# Side-chain substitutions in a nanobody against a bacterial nucleotidyltransferase domain protein

The starting design is a nanobody modelled against a bacterial polymerase beta nucleotidyltransferase domain-containing protein.

Target sequence: MKCTIMDDCWESMVNTMSGQLEILQKKFHPIFKRYKVQKAIVFGSFARDEPSVHSDLDLILIQNTDKRFFDRYEGIQIDLVKAAGKYPIDLLIYTPQELEAISHRHFIARALGEGKVIYESE

Starting nanobody: EVQLVESGGGLVQPGRSLTLSCAASGFISDISAMGWYRQAPGKQRELVALILGEITDYADSVKGRFTISRDNAKNSIYLQMNSLRPEDTALYYCAKNKSRFGMSPNEDGYYWGQGTQVTVSS

Predicted complex (target, then binder):
């Protein structure tokens, strides 16, 4: 996509389905940073550039945390839902150790293999 | 649509054990959280145990005494309750997260069974 000025480039990205993911990624970036997310992976229709108005945004977050599994969603879930706008979010939050322990399961292995990394901390 | 049926509740003396069972109908993904909640008279429903794949989480009040497990072939989860105390007296509910991935702490985010009563009394 050719961009001649900053505002035109933004408008062009909004008009494509692949541009929708880039817009979401920019909205999520400060949220992922605030909650110290280590890595975020999109899978499903958004990772295949096939989203529709009915698509869920499927996210796996990797977070190095001592919080109980259930407590990890506090705060970040609301912020991500607001940033996603019309797209419902399915959210899984794992520690690196937990993700490795389940990485052999067919669904998880497929999601990791087909997923698109949209955030990775330094 | 998921239907959940609990069994195994009863009246027991302090220090004894019970096993609760929850049979699910419909498709159950092993990456969707399932678990046990309880509600004592006059109190809010509280989390007891969760299972997501091989990851388990427990309320502090039951950790070390209760064990959640899952049998995917029987489409069932279980709660082994050891060293029962009078404060464990409650109506125990099986729950399954409505999301195919992730979790919600809200009651709206779960399918619920009818509950099975556990009464611990001398």
């Amino acid at each position: 996509m050719k961009c001649t000025i900053m505002d035109d480039c933004w408008e062009s990205m909004v008009n494509t389905m692949s541009g929708q993911l880039e817009i979401l990624q920019k909205k999520f970036h400060p949220i992922f940073k605030r909650y110290k997310v280590q890595k975020a992976i999109v899978f499903g229709s958004f990772a295949r550039d096939e989203p529709s108005v009915h698509s869920d945004l499927d996210l796996i977050l990797i977070q190095n945390t001592d919080k109980r599994f259930f407590d990890r969603y506090e705060g970040i879930q609301i912020d991500l839902v607001k940033a996603a706008g019309k797209y419902p979010i399915d959210l899984l939050i794992y520690t690196p150790q937990e993700l490795e322990a389940i990485s052999h399961r067919h669904f998880i292995a497929r999601a990791l293999g087909e997923g698109k990394v949209i955030y990775e901390s330094e | 649509e998921v239907q959940l049926v609990e069994s195994g509740g009863g009246l027991v003396q302090p220090g004894r054990s019970l096993t609760l069972s929850c049979a699910a109908s419909g498709f159950i993904s092993d990456i969707s959280a399932m678990g046990w909640y309880r509600q004592a008279p006059g109190k809010q429903r509280e989390l007891v145990a969760l299972i997501l794949g091989e990851i388990t989480d427990y309320a502090d009040s039951v950790k070390g005494r209760f064990t959640i497990s899952r049998d995917n072939a029987k489409n069932s989860i279980y709660l082994q309750m050891n060293s029962l105390r009078p404060e464990d007296t409650a109506l125990y509910y099986c729950a399954k997260n409505k999301s195919r991935f992730g979790m919600s702490p809200n009651e709206d985010g779960y399918y619920w069974g009818q509950g099975t009563q556990v009464t611990v009394s001398s």

Residues are numbered sequentially along each chain, without an antibody numbering scheme. The binder's CDR1 lies against target Arg105, Phe107 and Ile108, while CDR2 covers target Arg68, Phe69, Phe70 and Tyr94. CDR3 reaches the target strands bearing Asp58, Asp90 and Leu92, and the helix bearing Tyr73. All structures and outcomes here come from computation, and none has been measured in an experiment.

1. The first round makes the substitution Asp57Tyr in CDR2, and predicted affinity falls. The aspartate rests against target Arg68 and hydrogen bonds to the backbone of target Phe69. The tyrosine variant cannot be placed reliably, so its contacts are unknown, but a bulky neutral ring may suit this site less well than a carboxylate. The starting design stands.

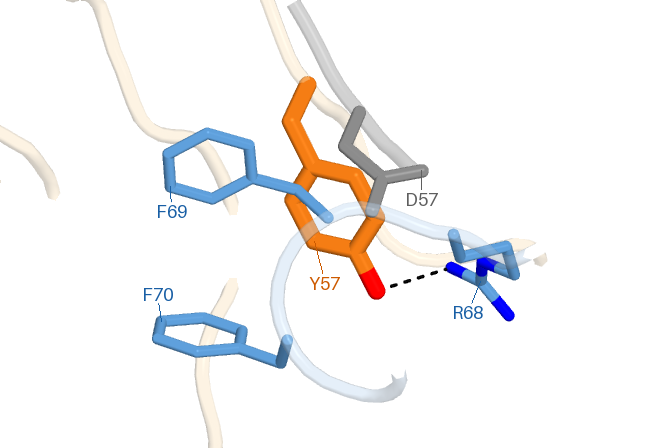
Asp57Tyr is shown with the old side chain in gray, the new one in orange, and target Arg68, Phe69 and Phe70 in blue. In every panel, a dashed line is a polar contact in that particular model; the text follows the consensus of the predictions, so the two can differ.

2. Ser99Arg, in CDR3, raises predicted affinity. Serine offers a hydrogen bond to target Asp90, whereas arginine forms salt bridges with target Asp56 and Asp90 and hydrogen bonds to the backbone of target Ile89. A long, positive side chain appears to complement this acidic patch. The substitution is carried forward.

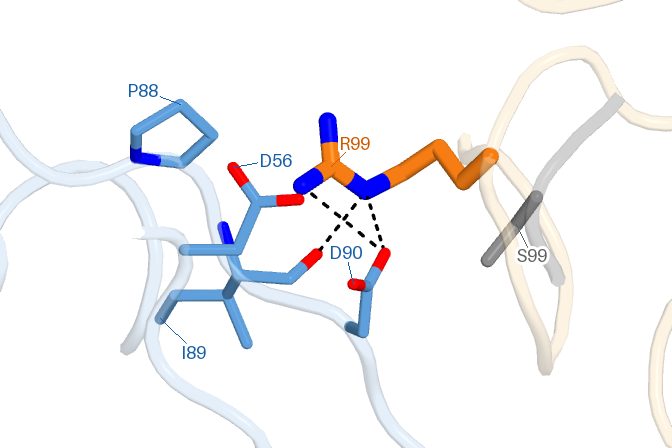
Ser99Arg is shown with target Asp56, Pro88, Ile89 and Asp90.

3. With Arg99Tyr at the same position, predicted affinity falls. The model gives no trustworthy arrangement for this variant, but an uncharged tyrosine cannot replace the salt bridges to target Asp56 and Asp90, which is a likely cause. The binder keeps Arg99.

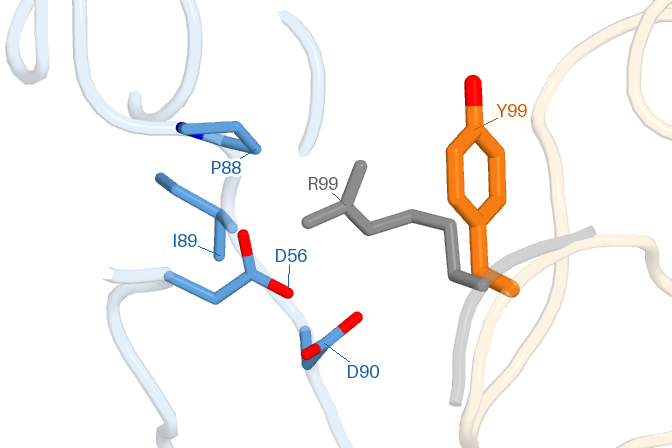
Arg99Tyr is shown with target Asp56, Pro88, Ile89 and Asp90.

4. Arg100Phe changes the next CDR3 residue, and predicted affinity falls sharply. This arginine pairs with target Asp56, Asp58 and Asp90. Where the phenylalanine would sit is uncertain, but removing the positive charge probably deprives the acidic cluster of an important partner. The arginine stays.

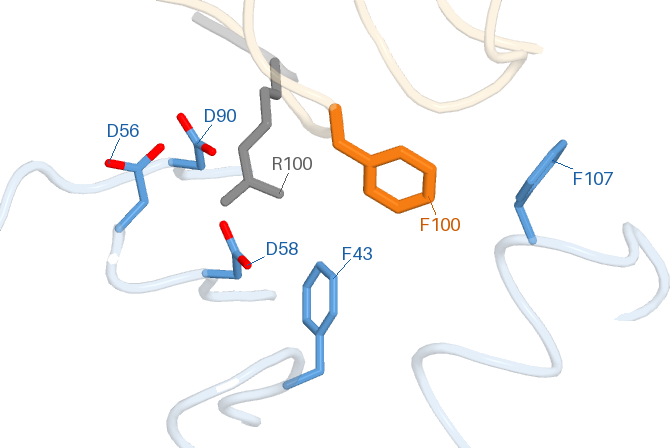
Arg100Phe appears with target Phe43, Asp56, Asp58, Asp90 and Phe107.

5. Phe101Glu, also in CDR3, brings a large fall in predicted affinity. The ring lies against target Phe43, Leu92 and Phe107, as well as Asp58 and Asp90. No dependable structure emerges for the variant, though glutamate would plausibly give up nonpolar contact and repel the aspartates. The substitution is set aside.

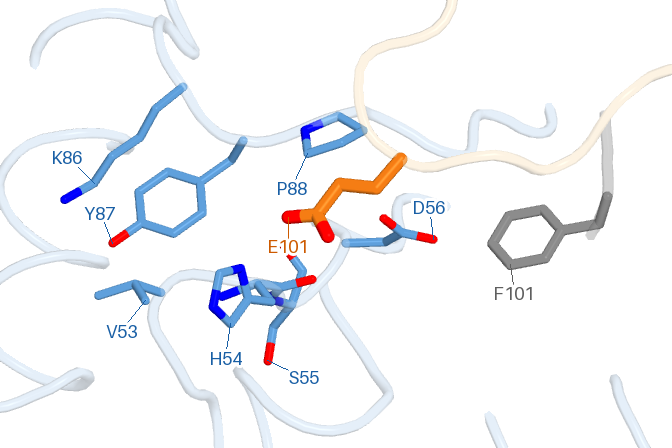
The Phe101Glu variant is laid onto the earlier design's pose, with target Val53, His54, Ser55, Asp56, Lys86, Tyr87 and Pro88 drawn.

6. This round returns to CDR2 with Asp57Glu, and predicted affinity rises. In the best design so far, the aspartate touches target Phe69 and Phe70 and hydrogen bonds to the Phe69 backbone. Glutamate forms a salt bridge with target Arg68 and bonds to the Phe70 backbone. Its extra reach seems to outweigh both the nearby negative charge of target Asp71 and lost packing by binder Leu47 and Ile55. Glu57 is adopted.

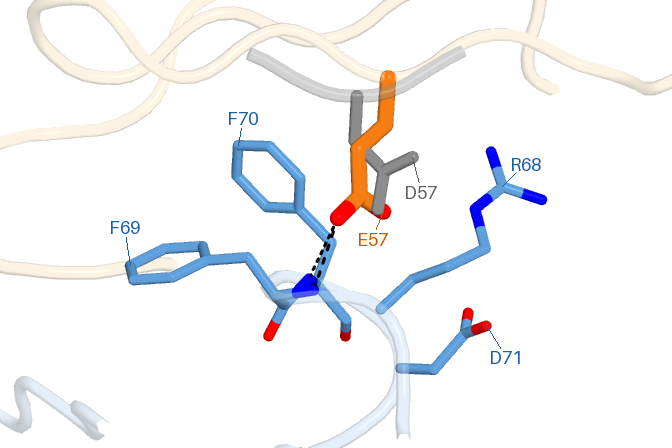
Asp57Glu is shown beside target Arg68, Phe69, Phe70 and Asp71.

7. After Met103Phe in CDR3, predicted affinity rises. Both side chains lie against target Phe70 and Tyr73. In this model the backbone hydrogen bond from position 103 to target Gln77 disappears, as does the contact of binder Pro105 with target Ile78, so the contacts do not explain the gain. Phe103 is carried forward.

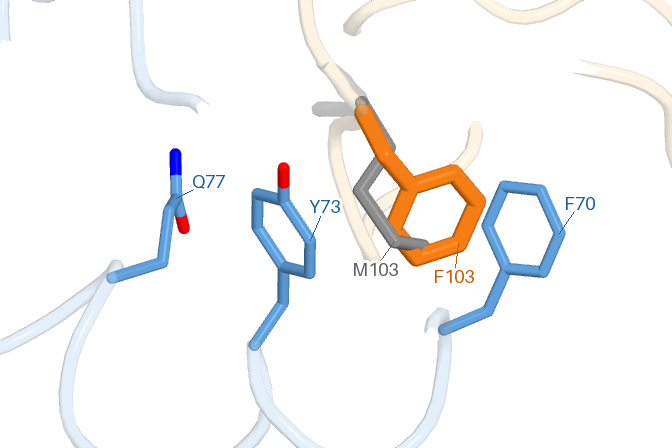
Met103Phe appears with target Phe70, Tyr73 and Gln77.

8. Ile31Asp, in CDR1, lowers predicted affinity steeply. Either residue touches target Phe107, but aspartate brings a charge to a nonpolar surface, where shedding water is probably costly. Elsewhere, binder Asp60 gains a salt bridge with target Arg68, while binder Arg100 loses its backbone hydrogen bond to target Asp90. The best design so far is unchanged.

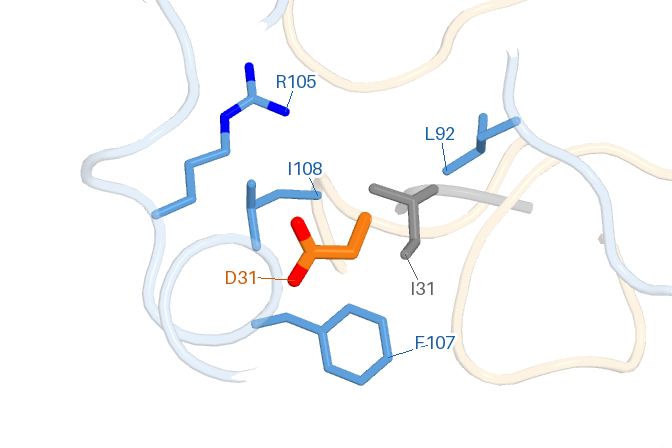
Ile31Asp is shown with target Leu92, Arg105, Phe107 and Ile108.

9. Leu52Ile exchanges isomers in CDR2, and predicted affinity falls a long way. Leucine reaches target Phe69, Phe70 and Leu92, whereas isoleucine meets only Phe69. Other binder residues gain some packing, but Glu57 loses its hydrogen bond to the target Phe70 backbone. Branching closer to the main chain apparently spoils the fit despite similar hydrophobicity. Leucine is retained.

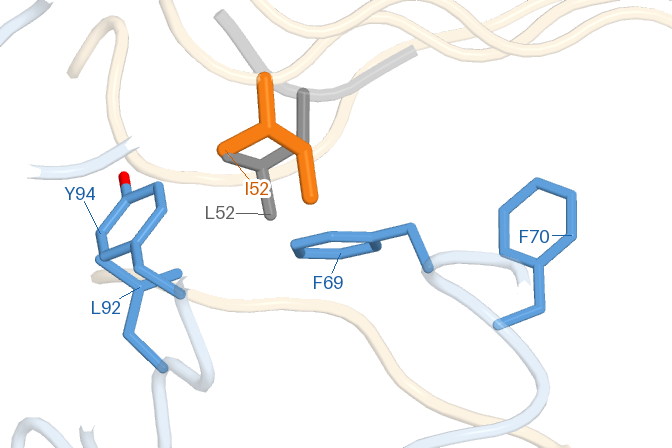
Leu52Ile is drawn with target Phe69, Phe70, Leu92 and Tyr94.

10. With Ile31Phe in CDR1, predicted affinity rises. Isoleucine touches only target Phe107 at this stage, while phenylalanine spreads across target Leu92, Arg105, Phe107 and Ile108. Fuller coverage of this largely nonpolar patch seems to repay the loss of a salt bridge between binder Glu54 and target Arg105. This variant becomes the best design so far.

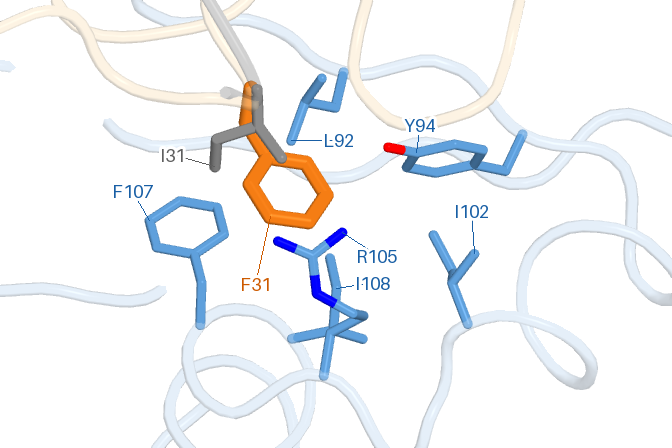
Ile31Phe is shown with target Leu92, Tyr94, Ile102, Arg105, Phe107 and Ile108.

11. Ser104Asp, in CDR3, leaves predicted affinity about level. Both residues merely graze target Gln77, which suggests that the added charge has little to act on. Binder Pro105 picks up a contact with target Tyr73 without evident benefit. The serine stays.

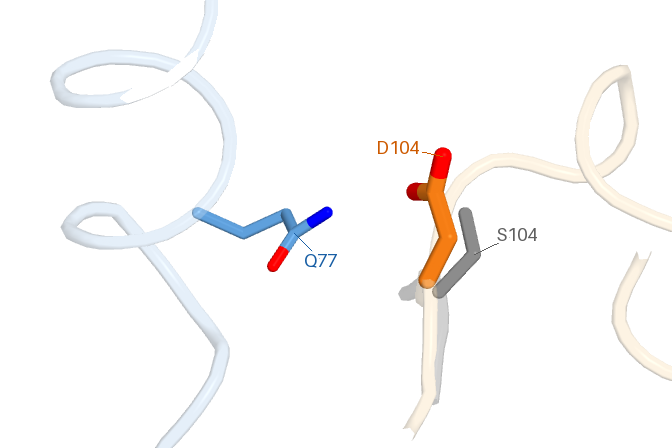
Ser104Asp appears beside target Gln77.

12. Arg99Lys exchanges one basic residue for another in CDR3, and predicted affinity falls sharply. Arginine bridges target Asp56 and Asp90 and leans on target Pro88. Lysine makes only a hydrogen bond to the backbone of target Ile89. Charge alone seems insufficient here, perhaps because it takes the broad guanidinium group to span both carboxylates. Arginine is kept.

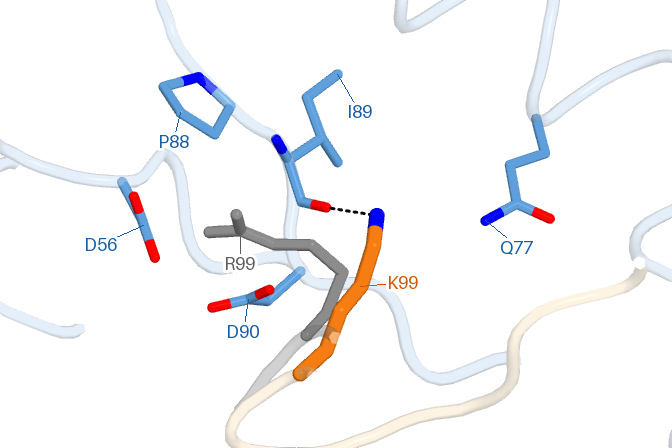
Arg99Lys is shown with target Asp56, Gln77, Pro88, Ile89 and Asp90.

13. Phe101Leu, in CDR3, lowers predicted affinity. Leucine preserves the contacts with target Phe43, Asp90 and Phe107 but no longer reaches target Asp58, Leu91 or Leu92. The smaller nonpolar side chain probably fills only part of the space that the ring occupies. Phenylalanine remains.

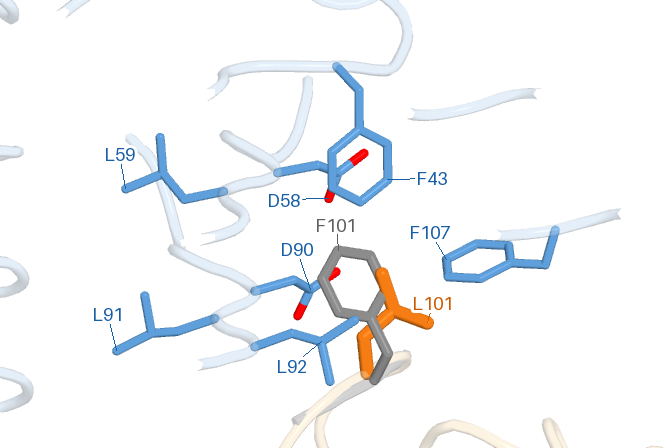
Phe101Leu is drawn with target Phe43, Asp58, Leu59, Asp90, Leu91, Leu92 and Phe107.

14. After Phe103Ser in CDR3, predicted affinity is essentially unchanged. Like phenylalanine in the best design so far, serine touches target Phe70 and Tyr73 and hydrogen bonds through its backbone to target Gln77. New contacts from binder Pro105 to target Tyr73 and Glu74 may compensate for the smaller side chain. The result argues against reading round 7 as a need for an aromatic ring. Phe103 is retained.

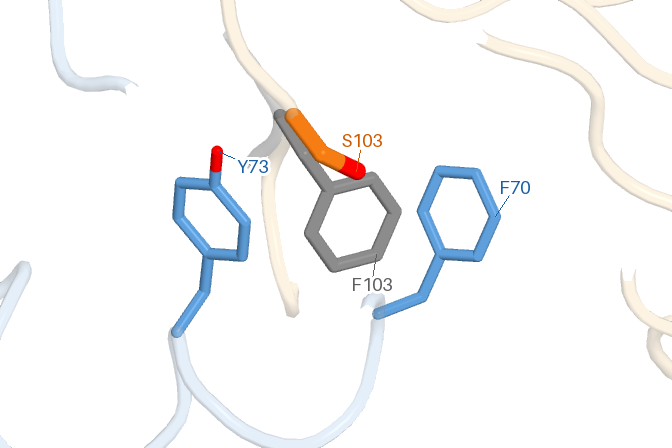
Phe103Ser appears with target Phe70 and Tyr73.

15. Ala33Met enlarges a CDR1 residue, and predicted affinity holds roughly steady. Alanine scarcely reaches target Phe70, while methionine settles against it. That ring already meets binder Leu50, Leu52, Glu57 and Phe103, so further contact may add little. The alanine stays.

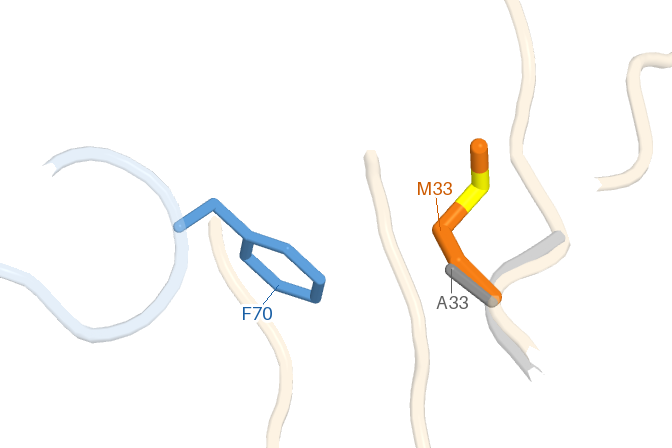
Ala33Met is shown beside target Phe70.

The best design overall is the one from round 10, which carries Ile31Phe, Asp57Glu, Ser99Arg and Met103Phe. Its predicted affinity is far above that of the start, and its interface is modelled with confidence.

Final nanobody: EVQLVESGGGLVQPGRSLTLSCAASGFISDFSAMGWYRQAPGKQRELVALILGEITEYADSVKGRFTISRDNAKNSIYLQMNSLRPEDTALYYCAKNKRRFGFSPNEDGYYWGQGTQVTVSS

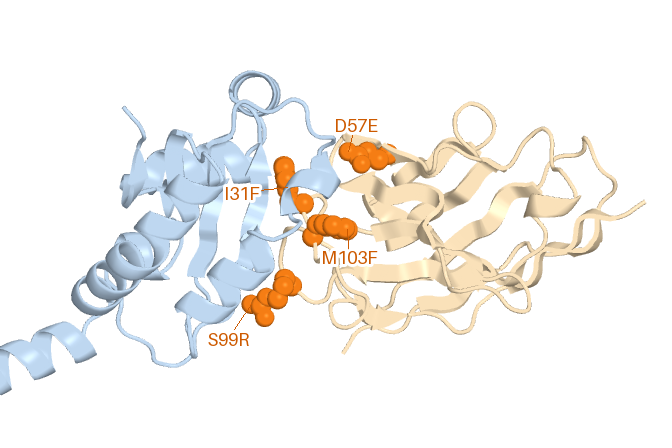
The whole final complex shows the target in pale blue, the binder in pale orange and the side chains that differ from the start as orange spheres.

Against this target, the predictions favor arginine at binder positions 99 and 100, facing the acidic cluster of target Asp56, Asp58 and Asp90. They favor phenylalanine at binder positions 31 and 101, covering the nonpolar surface around target Leu92 and Phe107. In CDR2, they prefer leucine at 52 against target Phe69 and Phe70, and glutamate at 57, long enough to pair with target Arg68 while bonding to the adjacent backbone.

Binder position 103 is more permissive: phenylalanine outranks methionine, yet serine does about as well as phenylalanine. Positions 33 and 104 are indifferent to the single substitution tried at each. The changes to avoid, on these predictions, are an acidic residue at 31 or 101, an aromatic ring in place of the charge at 57, 99 or 100, and a smaller side chain at 101. Even conservative exchanges need testing, since lysine at 99 and isoleucine at 52 each cause a large fall in predicted affinity.